# Designing a nanobody against a DUF937 domain-containing protein

The target is a DUF937 domain-containing protein from Pseudomonadota.

Target sequence: MAFAPEKQQQIANFHAPLIVNVVNSLSDTSLRPGLEQVLKASAENGWENLVGAIRKVLKGQRDSSILKGLDEEDQIIIDAILKGIQNPATMPDPNQEADPSMAAPMLAQLISGASKGDTNALSMLGQMAEQMSTTQGDLARFSTLIKPLVDGERDIDKLCDKIGPTGESLIKAILEELSKLDLH

Starting nanobody, numbered sequentially along the chain: QVQLVESGGGLVQAGGSLRLSCAASGFTLSGAIVWWYRQAPGKEREWVAAIITGEGKTWYADSVKGRFTISRDNAKNTVYLQMNSLKPEDTAVYYCNVRRSILAGLLIKYWGQGTQVTVSA

The two are predicted to dock like this:
């Protein structure tokens, strides 16, 4: 079978934040400005075909012709979106707790490594910060906090001083993950 | 500078083996999905193997299952494609493709330049 159910689920889980964001934005228009920024940045970073298909879904298309011309990963993402529209219970769970916490374990691990002198972790964080700085909203504002976090800043009031709700949730999740790494 | 560089291609007789490498520089491969694609002359590009680098989960196209193995070496920031029992039908340019998702689903995709694999009868 070309797309085994386990493969489809694993790839959908990897992309759960995007899938859930698209599906929820159909009934919650307050999500649309943030979603549009993510889609624009993704298209600029090589995902033009997927973004085009997502925009068709946002306009109301639901038929399988949306999948034409998409690669395997893009087809799995769109199929998960279409299934989630029909039955929200089929959507991958982007969090077992608060989101945007899906990125927090990875960021905490990189921050911890960089603070201990791991030059690969520091290089990765620098590139992530650069790419985030080309977006708008809380993600761009959060990019300026990566260096303080590597330098050991943990005071949530200082970190969240100029941060909106989405960035605050991410910072809180990162601090929680960092505290787990420090115990071990 | 972000780069993906494939290597390890070449000419090999049917039944032989090659190991392809996809080395990343300018970013770490952890937290990505890495796909190997191939494109024979006059044909569309097709996937052959993939790995989710975080968990190490893998999958393969039916045409290569049992013969090809994808793996990763995080210390070298490299993904490999071990190709055994090669057939003339495996002749193609092989590309690695890296898909990253950062912070709330911002997606970034990279392609390598490709490495030629030629399998003679």
């Amino acid at each position: 079978m070309a797309f085994a159910p386990e493969k489809q689920q694993q790839i959908a889980n990897f992309h759960a934040p995007l899938i859930v964001n698209v599906v929820n934005s159909l009934s919650d228009t307050s999500l649309r400005p943030g979603l549009e920024q993510v889609l624009k940045a993704s298209a600029e970073n090589g995902w033009e075909n997927l973004v085009g298909a997502i925009r068709k879904v946002l306009k109301g298309q639901r038929d399988s012709s949306i999948l034409k011309g998409l690669d395997e990963e893009d087809q799995i993402i769109i199929d998960a979106i279409l299934k989630g529209i029909q039955n929200p219970a089929t959507m991958p769970d982007p969090n077992q707790e608060a989101d945007p916490s899906m990125a927090a374990p990875m960021l905490a691990q990189l921050i911890s490594g960089a603070s201990k002198g791991d030059t690969n972790a520091l290089s990765m964080l620098g590139q992530m910060a650069e790419q985030m700085s080309t977006t708008q909203g809380d993600l761009a504002r959060f990019s300026t906090l990566i260096k303080p976090l590597v330098d050991g800043e943990r005071d949530i009031d200082k970190l969240c001083d100029k941060i909106g709700p989405t960035g605050e949730s991410l910072i809180k999740a990162i601090l929680e993950e960092l505290s787990k790494l420090d115990l071990h | 500078q972000v780069q993906l560089v494939e290597s390890g291609g070449g000419l090999v007789q049917a039944g032989g083996s090659l190991r392809l490498s996809c080395a990343a520089s300018g970013f770490t491969l952890s937290g990505a999905i890495v796909w190997w694609y191939r494109q024979a002359p006059g044909k569309e590009r097709e996937w052959v193997a993939a790995i989710i680098t975080g968990e190490g989960k893998t999958w393969y196209a039916d045409s290569v299952k049992g013969r090809f193995t994808i793996s990763r070496d995080n210390a070298k920031n490299t993904v490999y494609l071990q190709m055994n029992s090669l057939k003339p039908e495996d002749t193609a340019v092989y590309y690695c493709n890296v898909r990253r998702s950062i912070l709330a689903g911002l997606l970034i995709k990279y392609w390598g330049q490709g490495t030629q694999v030629t399998v003679s009868a």

Nothing here was measured: every structure and binding effect is a computed prediction.

## Phenylalanine 27 to serine, leucine 107 to asparagine, tyrosine 110 to phenylalanine

Q: Is this variant worth pursuing for binding?

A: No, it is predicted to bind worse than the starting design, which remains the reference. No reliable binding arrangement emerges. Of the replaced binder residues, only Leu107 has steady contacts, lying against target Leu18 and Trp47. Polar asparagine may suit that greasy patch poorly.

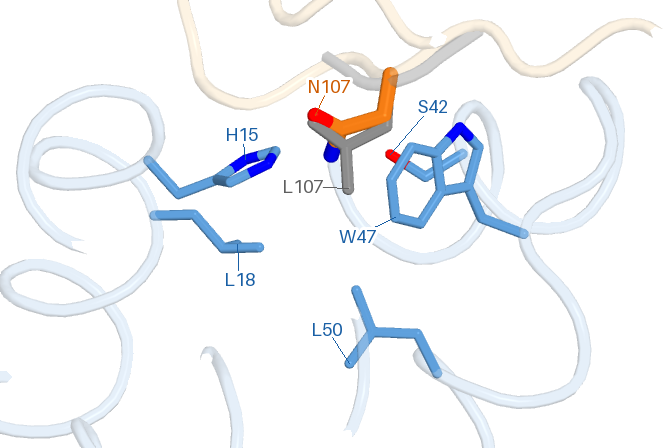
Leucine 107 to asparagine, overlaid on the reference pose near target Leu18 and Trp47, with the old side chain gray, the new orange and the target blue. Only one of the repeated predictions is pictured each time, with dashes for its possible hydrogen bonds; the text counts only contacts that most of the models share.

## Lysine 57 to tyrosine, isoleucine 102 to leucine, leucine 103 to phenylalanine

Q: Up, down or flat: where does predicted binding go?

A: Sharply up, making this the reference. In the binder's CDR3 loop, Phe103 keeps target Met132 and trades Leu139 for Ala103 and Met128. Leu102 gives up Met128, while Tyr57 touches target Gln10 as lysine did. An aromatic ring plausibly nestles well among flexible methionines, but no mutation is tested alone.

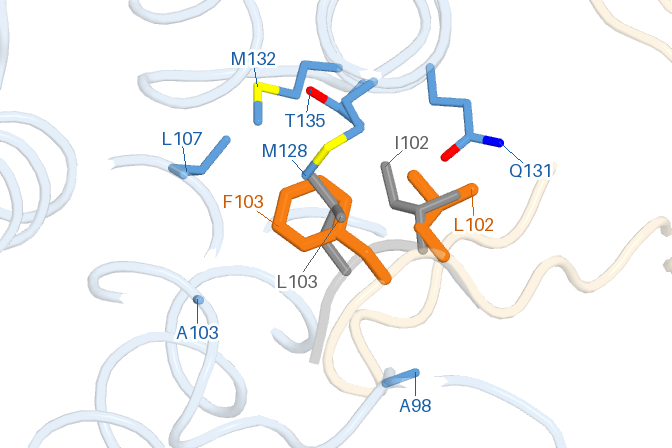
Leucine 103 to phenylalanine and isoleucine 102 to leucine, near target Ala103, Met128 and Met132.

## Leucine 102 to glutamate, phenylalanine 103 to tryptophan, leucine 107 to tyrosine

Q: Is predicted binding diminished?

A: Yes, greatly, and the variant cannot be placed with confidence. Binder Phe103 and Leu107 both occupy largely hydrophobic sites, which the bulkier replacements may overfill.

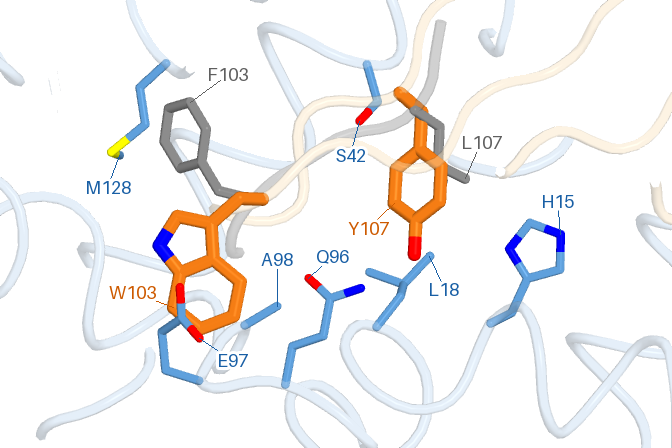
Phenylalanine 103 to tryptophan and leucine 107 to tyrosine, overlaid on the reference pose near target Leu18 and Met128.

## Tyrosine 57 to leucine

Q: How does predicted affinity change?

A: It falls. Both side chains in this CDR2 position touch target Gln10, although binder Lys109 loses a hydrogen bond to target Gly46. The ring may cover the surface better, but the contacts offer no clear explanation.

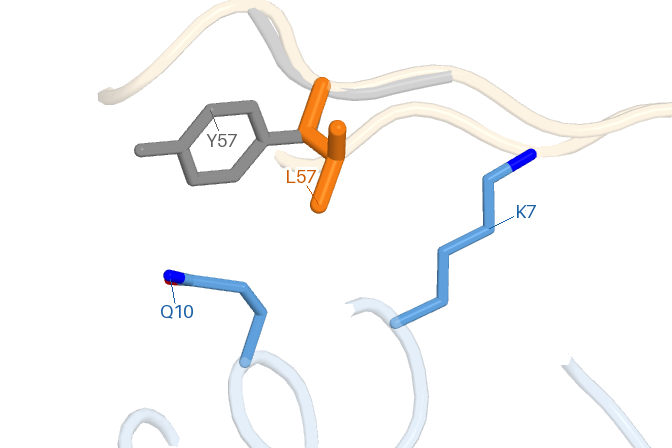
Tyrosine 57 to leucine near target Lys7 and Gln10, with the old binder overlaid on the new pose.

## Leucine 106 to isoleucine

Q: Is this variant worth pursuing?

A: Yes, it is predicted to bind far better and becomes the reference. Binder Leu106 touches only target Ala41; isoleucine adds Val38 and Leu139, and binder Phe103 gains target Met106. The two side chains are isomers, so earlier branching probably gives a better fit to this nonpolar surface.

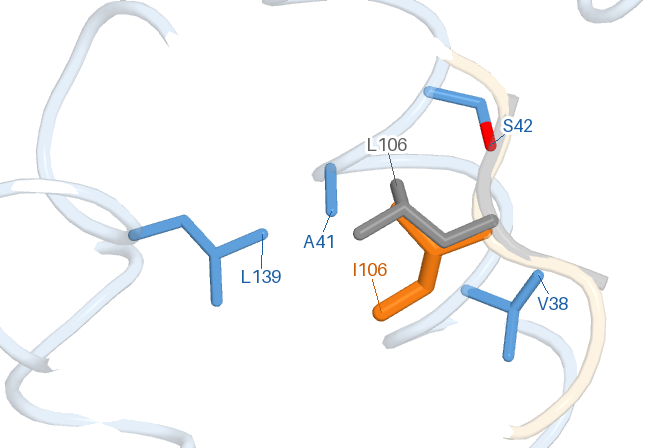
Leucine 106 to isoleucine, near target Val38, Ala41 and Leu139.

## Phenylalanine 103 to valine, leucine 107 to lysine, tyrosine 110 to histidine

Q: Is predicted binding up, down or flat?

A: Down. Binder Lys107 preserves leucine's contacts and adds a hydrogen bond to target His15. However, Val103 retains only Met128 from the target's methionine cluster, and His110 loses tyrosine's hydrogen bonds to target Thr134. These losses may outweigh the gain.

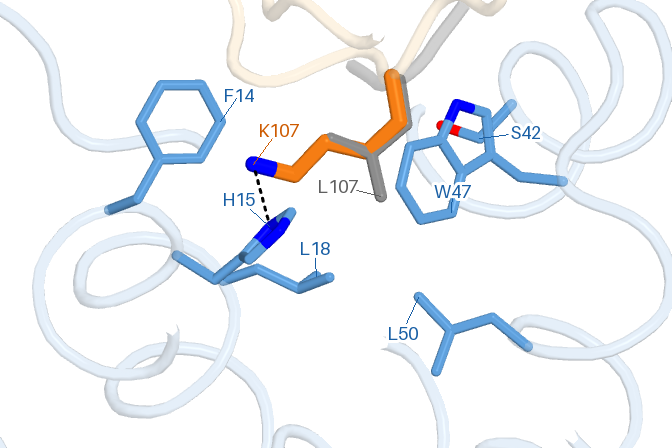
Leucine 107 to lysine, near target His15, Leu18 and Trp47.

## Isoleucine 52 to arginine, tyrosine 57 to serine, alanine 104 to glycine

Q: Does modelled binding weaken?

A: Yes, considerably. Binder Arg52 and Ser57 gain hydrogen bonds to target Gln10, and the Gly104 backbone gains one to target Asn21. Meanwhile, binder Trp35 loses its bond to target Glu73, and binder Arg99 its salt bridge to Asp71. New hydrogen bonds must compete with water and may not repay such losses.

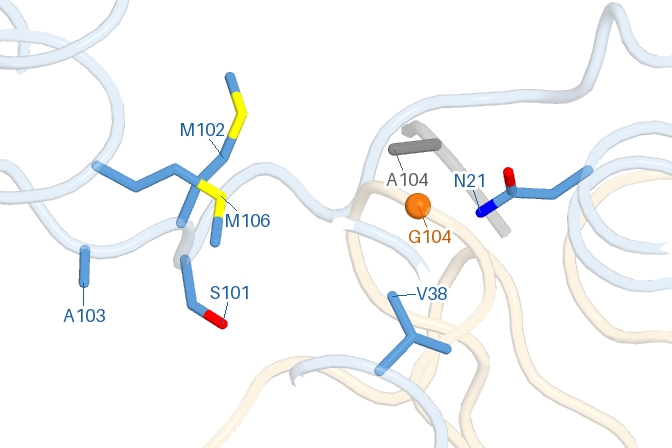
Alanine 104 to glycine, near target Asn21, Val38 and Ala103.

## Tyrosine 57 to serine, phenylalanine 103 to leucine, alanine 104 to glycine

Q: What happens to predicted affinity?

A: It holds about steady, so the reference stays. Binder Leu103 loses target Met132 but keeps Met106, Leu107 and Met128. Ser57 hydrogen-bonds to target Gln10, and Gly104 to the backbone of target Pro100. Both also appear in the previous design, which casts suspicion on Arg52 there, although position 103 differs too.

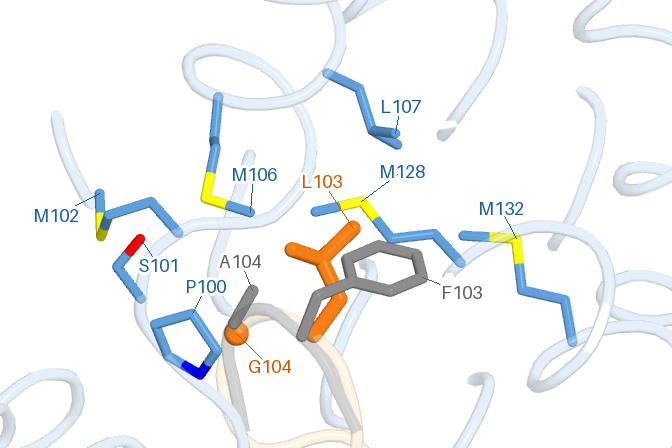
Phenylalanine 103 to leucine and alanine 104 to glycine, near target Pro100, Met106 and Met128.

## Tyrosine 57 to phenylalanine, leucine 102 to tyrosine, leucine 107 to serine

Q: Does this variant merit pursuing?

A: No, it is predicted to bind far worse, with no dependable pose. Serine is probably too small and polar to replace binder Leu107 against target His15, Leu18 and Trp47, though the other mutations may contribute.

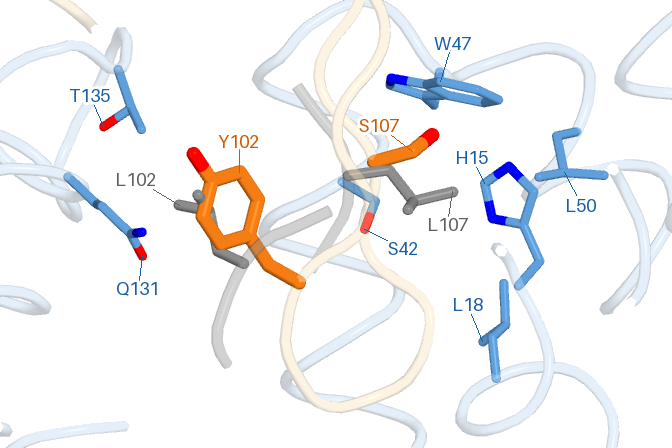
Leucine 107 to serine and leucine 102 to tyrosine, overlaid on the reference pose near target Leu18, Trp47 and Gln131.

## Phenylalanine 27 to asparagine, isoleucine 33 to phenylalanine, leucine 107 to tyrosine

Q: Up, down or flat for predicted binding?

A: Far down. The binder shifts: its Tyr107 reaches target Phe14 but loses Leu18 and Ser42, and Asn27 gives up target Thr134. Phe33 adds target Ile11 and Glu73, while binder Trp35 loses its bond to Glu73. The larger rings may push the binder out of position.

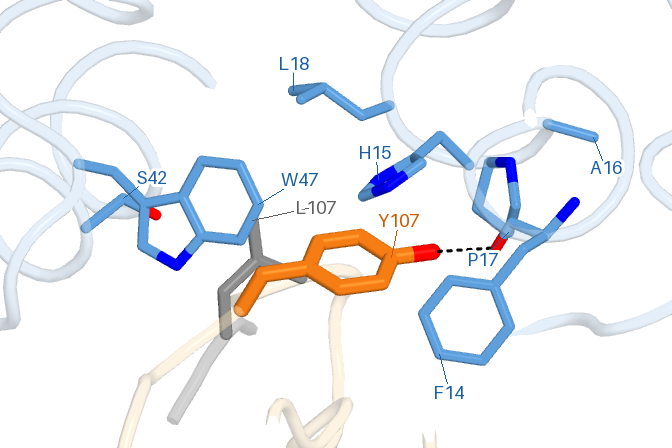
Leucine 107 to tyrosine near target Phe14, His15 and Trp47, with the old binder overlaid on the new pose.

## Isoleucine 33 to methionine, tryptophan 35 to lysine, arginine 99 to asparagine

Q: Is binding predicted to diminish?

A: No, it is enhanced, and this becomes the reference. Binder Arg99's salt bridges to target Asp71 and Glu73 disappear, but Lys35 forms one with Glu73. Asn99 hydrogen-bonds to that glutamate, and Met33 touches it while keeping target Phe14. The pose shifts, bringing binder Tyr57 against target Glu6 and Lys7. Together, the mutations may complement Glu73 better.

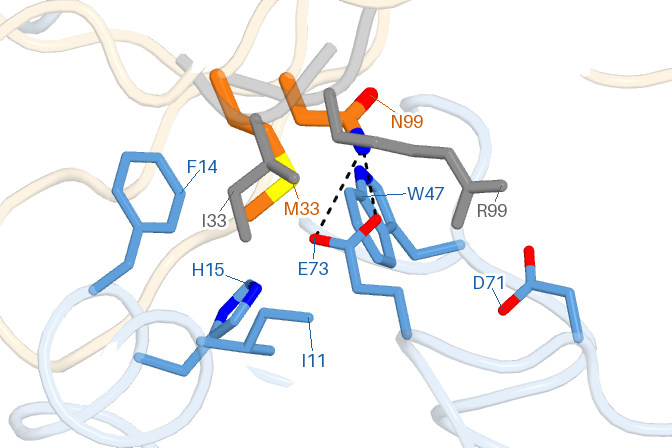
Arginine 99 to asparagine and isoleucine 33 to methionine, near target Phe14, Trp47 and Glu73.

## Tryptophan 59 to leucine, leucine 107 to glutamine, lysine 109 to phenylalanine

Q: How does predicted affinity respond?

A: It falls. In a shifted pose, binder Gln107 loses target His15, Leu18 and Ser42, and Phe109 loses the backbone hydrogen bond with target Asn45. Leu59 keeps target Lys7 and Ile11 and adds Glu72 and Glu73, but new contacts apparently cannot compensate for the displaced CDR3.

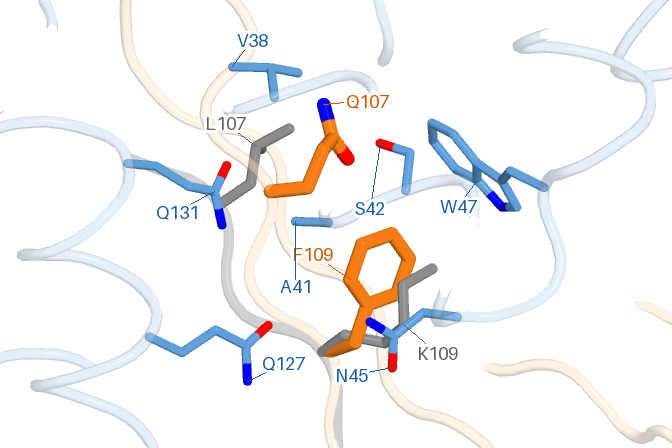
Leucine 107 to glutamine and lysine 109 to phenylalanine near target Asn45, Trp47 and Gln131, with the old binder overlaid on the new pose.

## Isoleucine 108 to tyrosine

Q: Is this one worth pursuing?

A: No, it is predicted to bind far worse. Binder Tyr108 keeps target Asn45 and gains a backbone hydrogen bond to Trp47, but loses Met106. Neighboring Lys109 loses target Gly46. The ring may fit poorly, though these small changes hardly explain so large a drop.

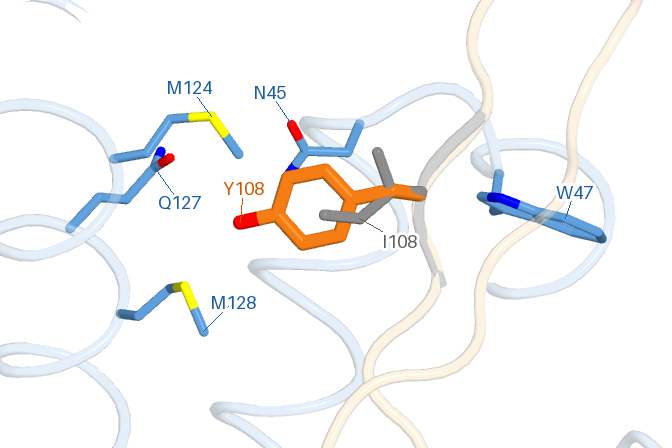
Isoleucine 108 to tyrosine near target Asn45 and Trp47, with the old binder overlaid on the new pose.

## Tyrosine 57 to valine, serine 101 to leucine, lysine 109 to threonine

Q: Does predicted binding go up, go down or stay flat?

A: Steeply down, and no credible pose is found. Binder Leu101 may crowd target Phe14, where serine fits. The shorter Val57 and Thr109 may also cover less of the target, around Gln10 and Trp47 respectively.

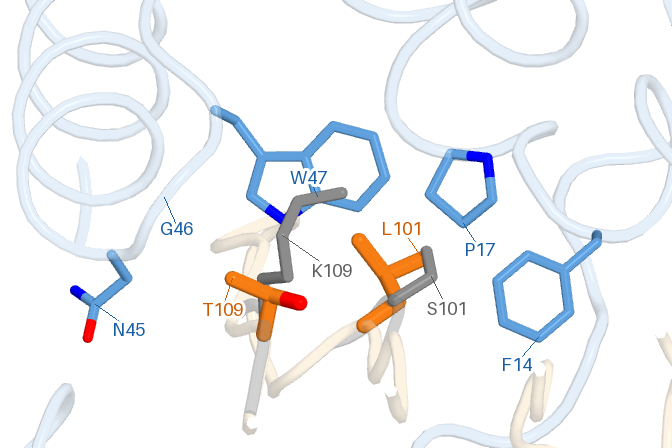
Lysine 109 to threonine and serine 101 to leucine, overlaid on the reference pose near target Phe14, Asn45 and Trp47.

## Isoleucine 106 to histidine

Q: Is expected binding diminished?

A: Yes, severely. Binder His106 keeps target Val38 and Met106 but exchanges Ala41 for Met128, and binder Leu102 loses target Met102. A flat, polar ring probably suits this hydrophobic site less well than a branched hydrocarbon.

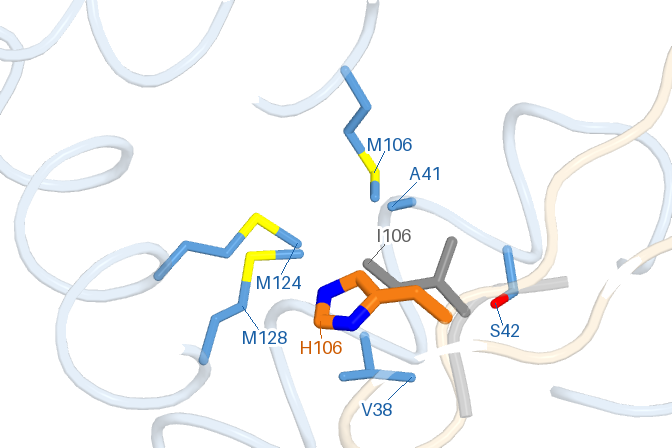
Isoleucine 106 to histidine, near target Val38, Ala41, Met106 and Met128.

## Leucine 102 to tyrosine, glycine 105 to arginine, leucine 107 to tyrosine

Q: What is the change in predicted affinity?

A: It falls sharply, leaving the placement uncertain. Binder Gly105 grazes target Pro17, Leu18, Val38 and Ser42, so arginine may find no room. The two tyrosines add further bulk to the same loop.

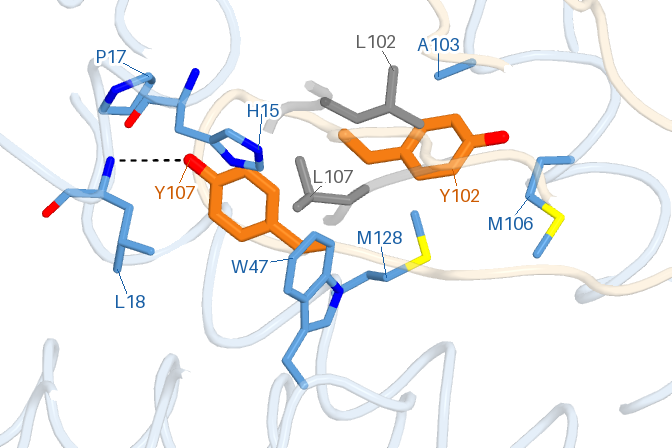
Leucine 107 to tyrosine and leucine 102 to tyrosine, overlaid on the reference pose near target Leu18, Trp47 and Met106.

## What the target wants from a binder

The best design carries Met33, Lys35, Tyr57, Asn99, Leu102, Phe103 and Ile106. It has a confidently modelled interface and is predicted to bind far better than the start.

Final sequence: QVQLVESGGGLVQAGGSLRLSCAASGFTLSGAMVKWYRQAPGKEREWVAAIITGEGYTWYADSVKGRFTISRDNAKNTVYLQMNSLKPEDTAVYYCNVNRSLFAGILIKYWGQGTQVTVSA

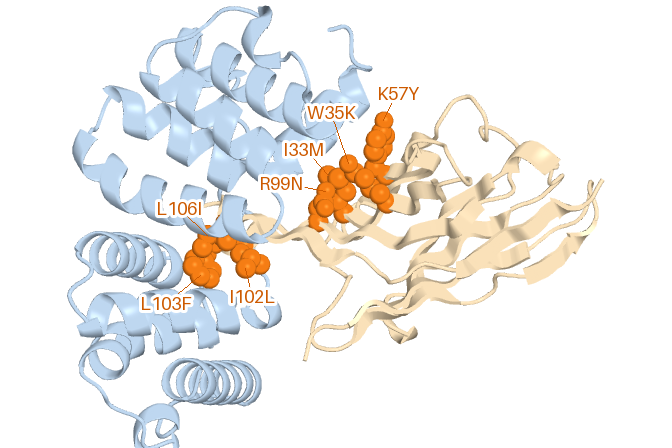
The final complex, with the target pale blue, the binder pale orange and side chains that differ from the start as orange spheres.

The predictions favor a closely fitted, hydrophobic CDR3. The clearest preferences, each tested alone, are isoleucine over leucine or histidine at binder position 106, facing target Val38 and Ala41, and isoleucine over tyrosine at 108. Position 103 suits phenylalanine, or perhaps leucine, among the target's methionines. Binder Leu107 covers target His15, Leu18 and Trp47, and every design replacing it fares worse, though always with other mutations present. Backbone hydrogen bonds from binder 107 and 109 to target Ser42 and Asn45 help hold the loop.

Elsewhere, the predictions favor binder Met33, Lys35 and Asn99 as a group around target Glu73, and tyrosine over leucine at 57 beside target Gln10. They argue, more tentatively, against enlarging binder Ser101 or Gly105, shrinking 103 to valine, or trading hydrophobic fit for extra hydrogen bonds.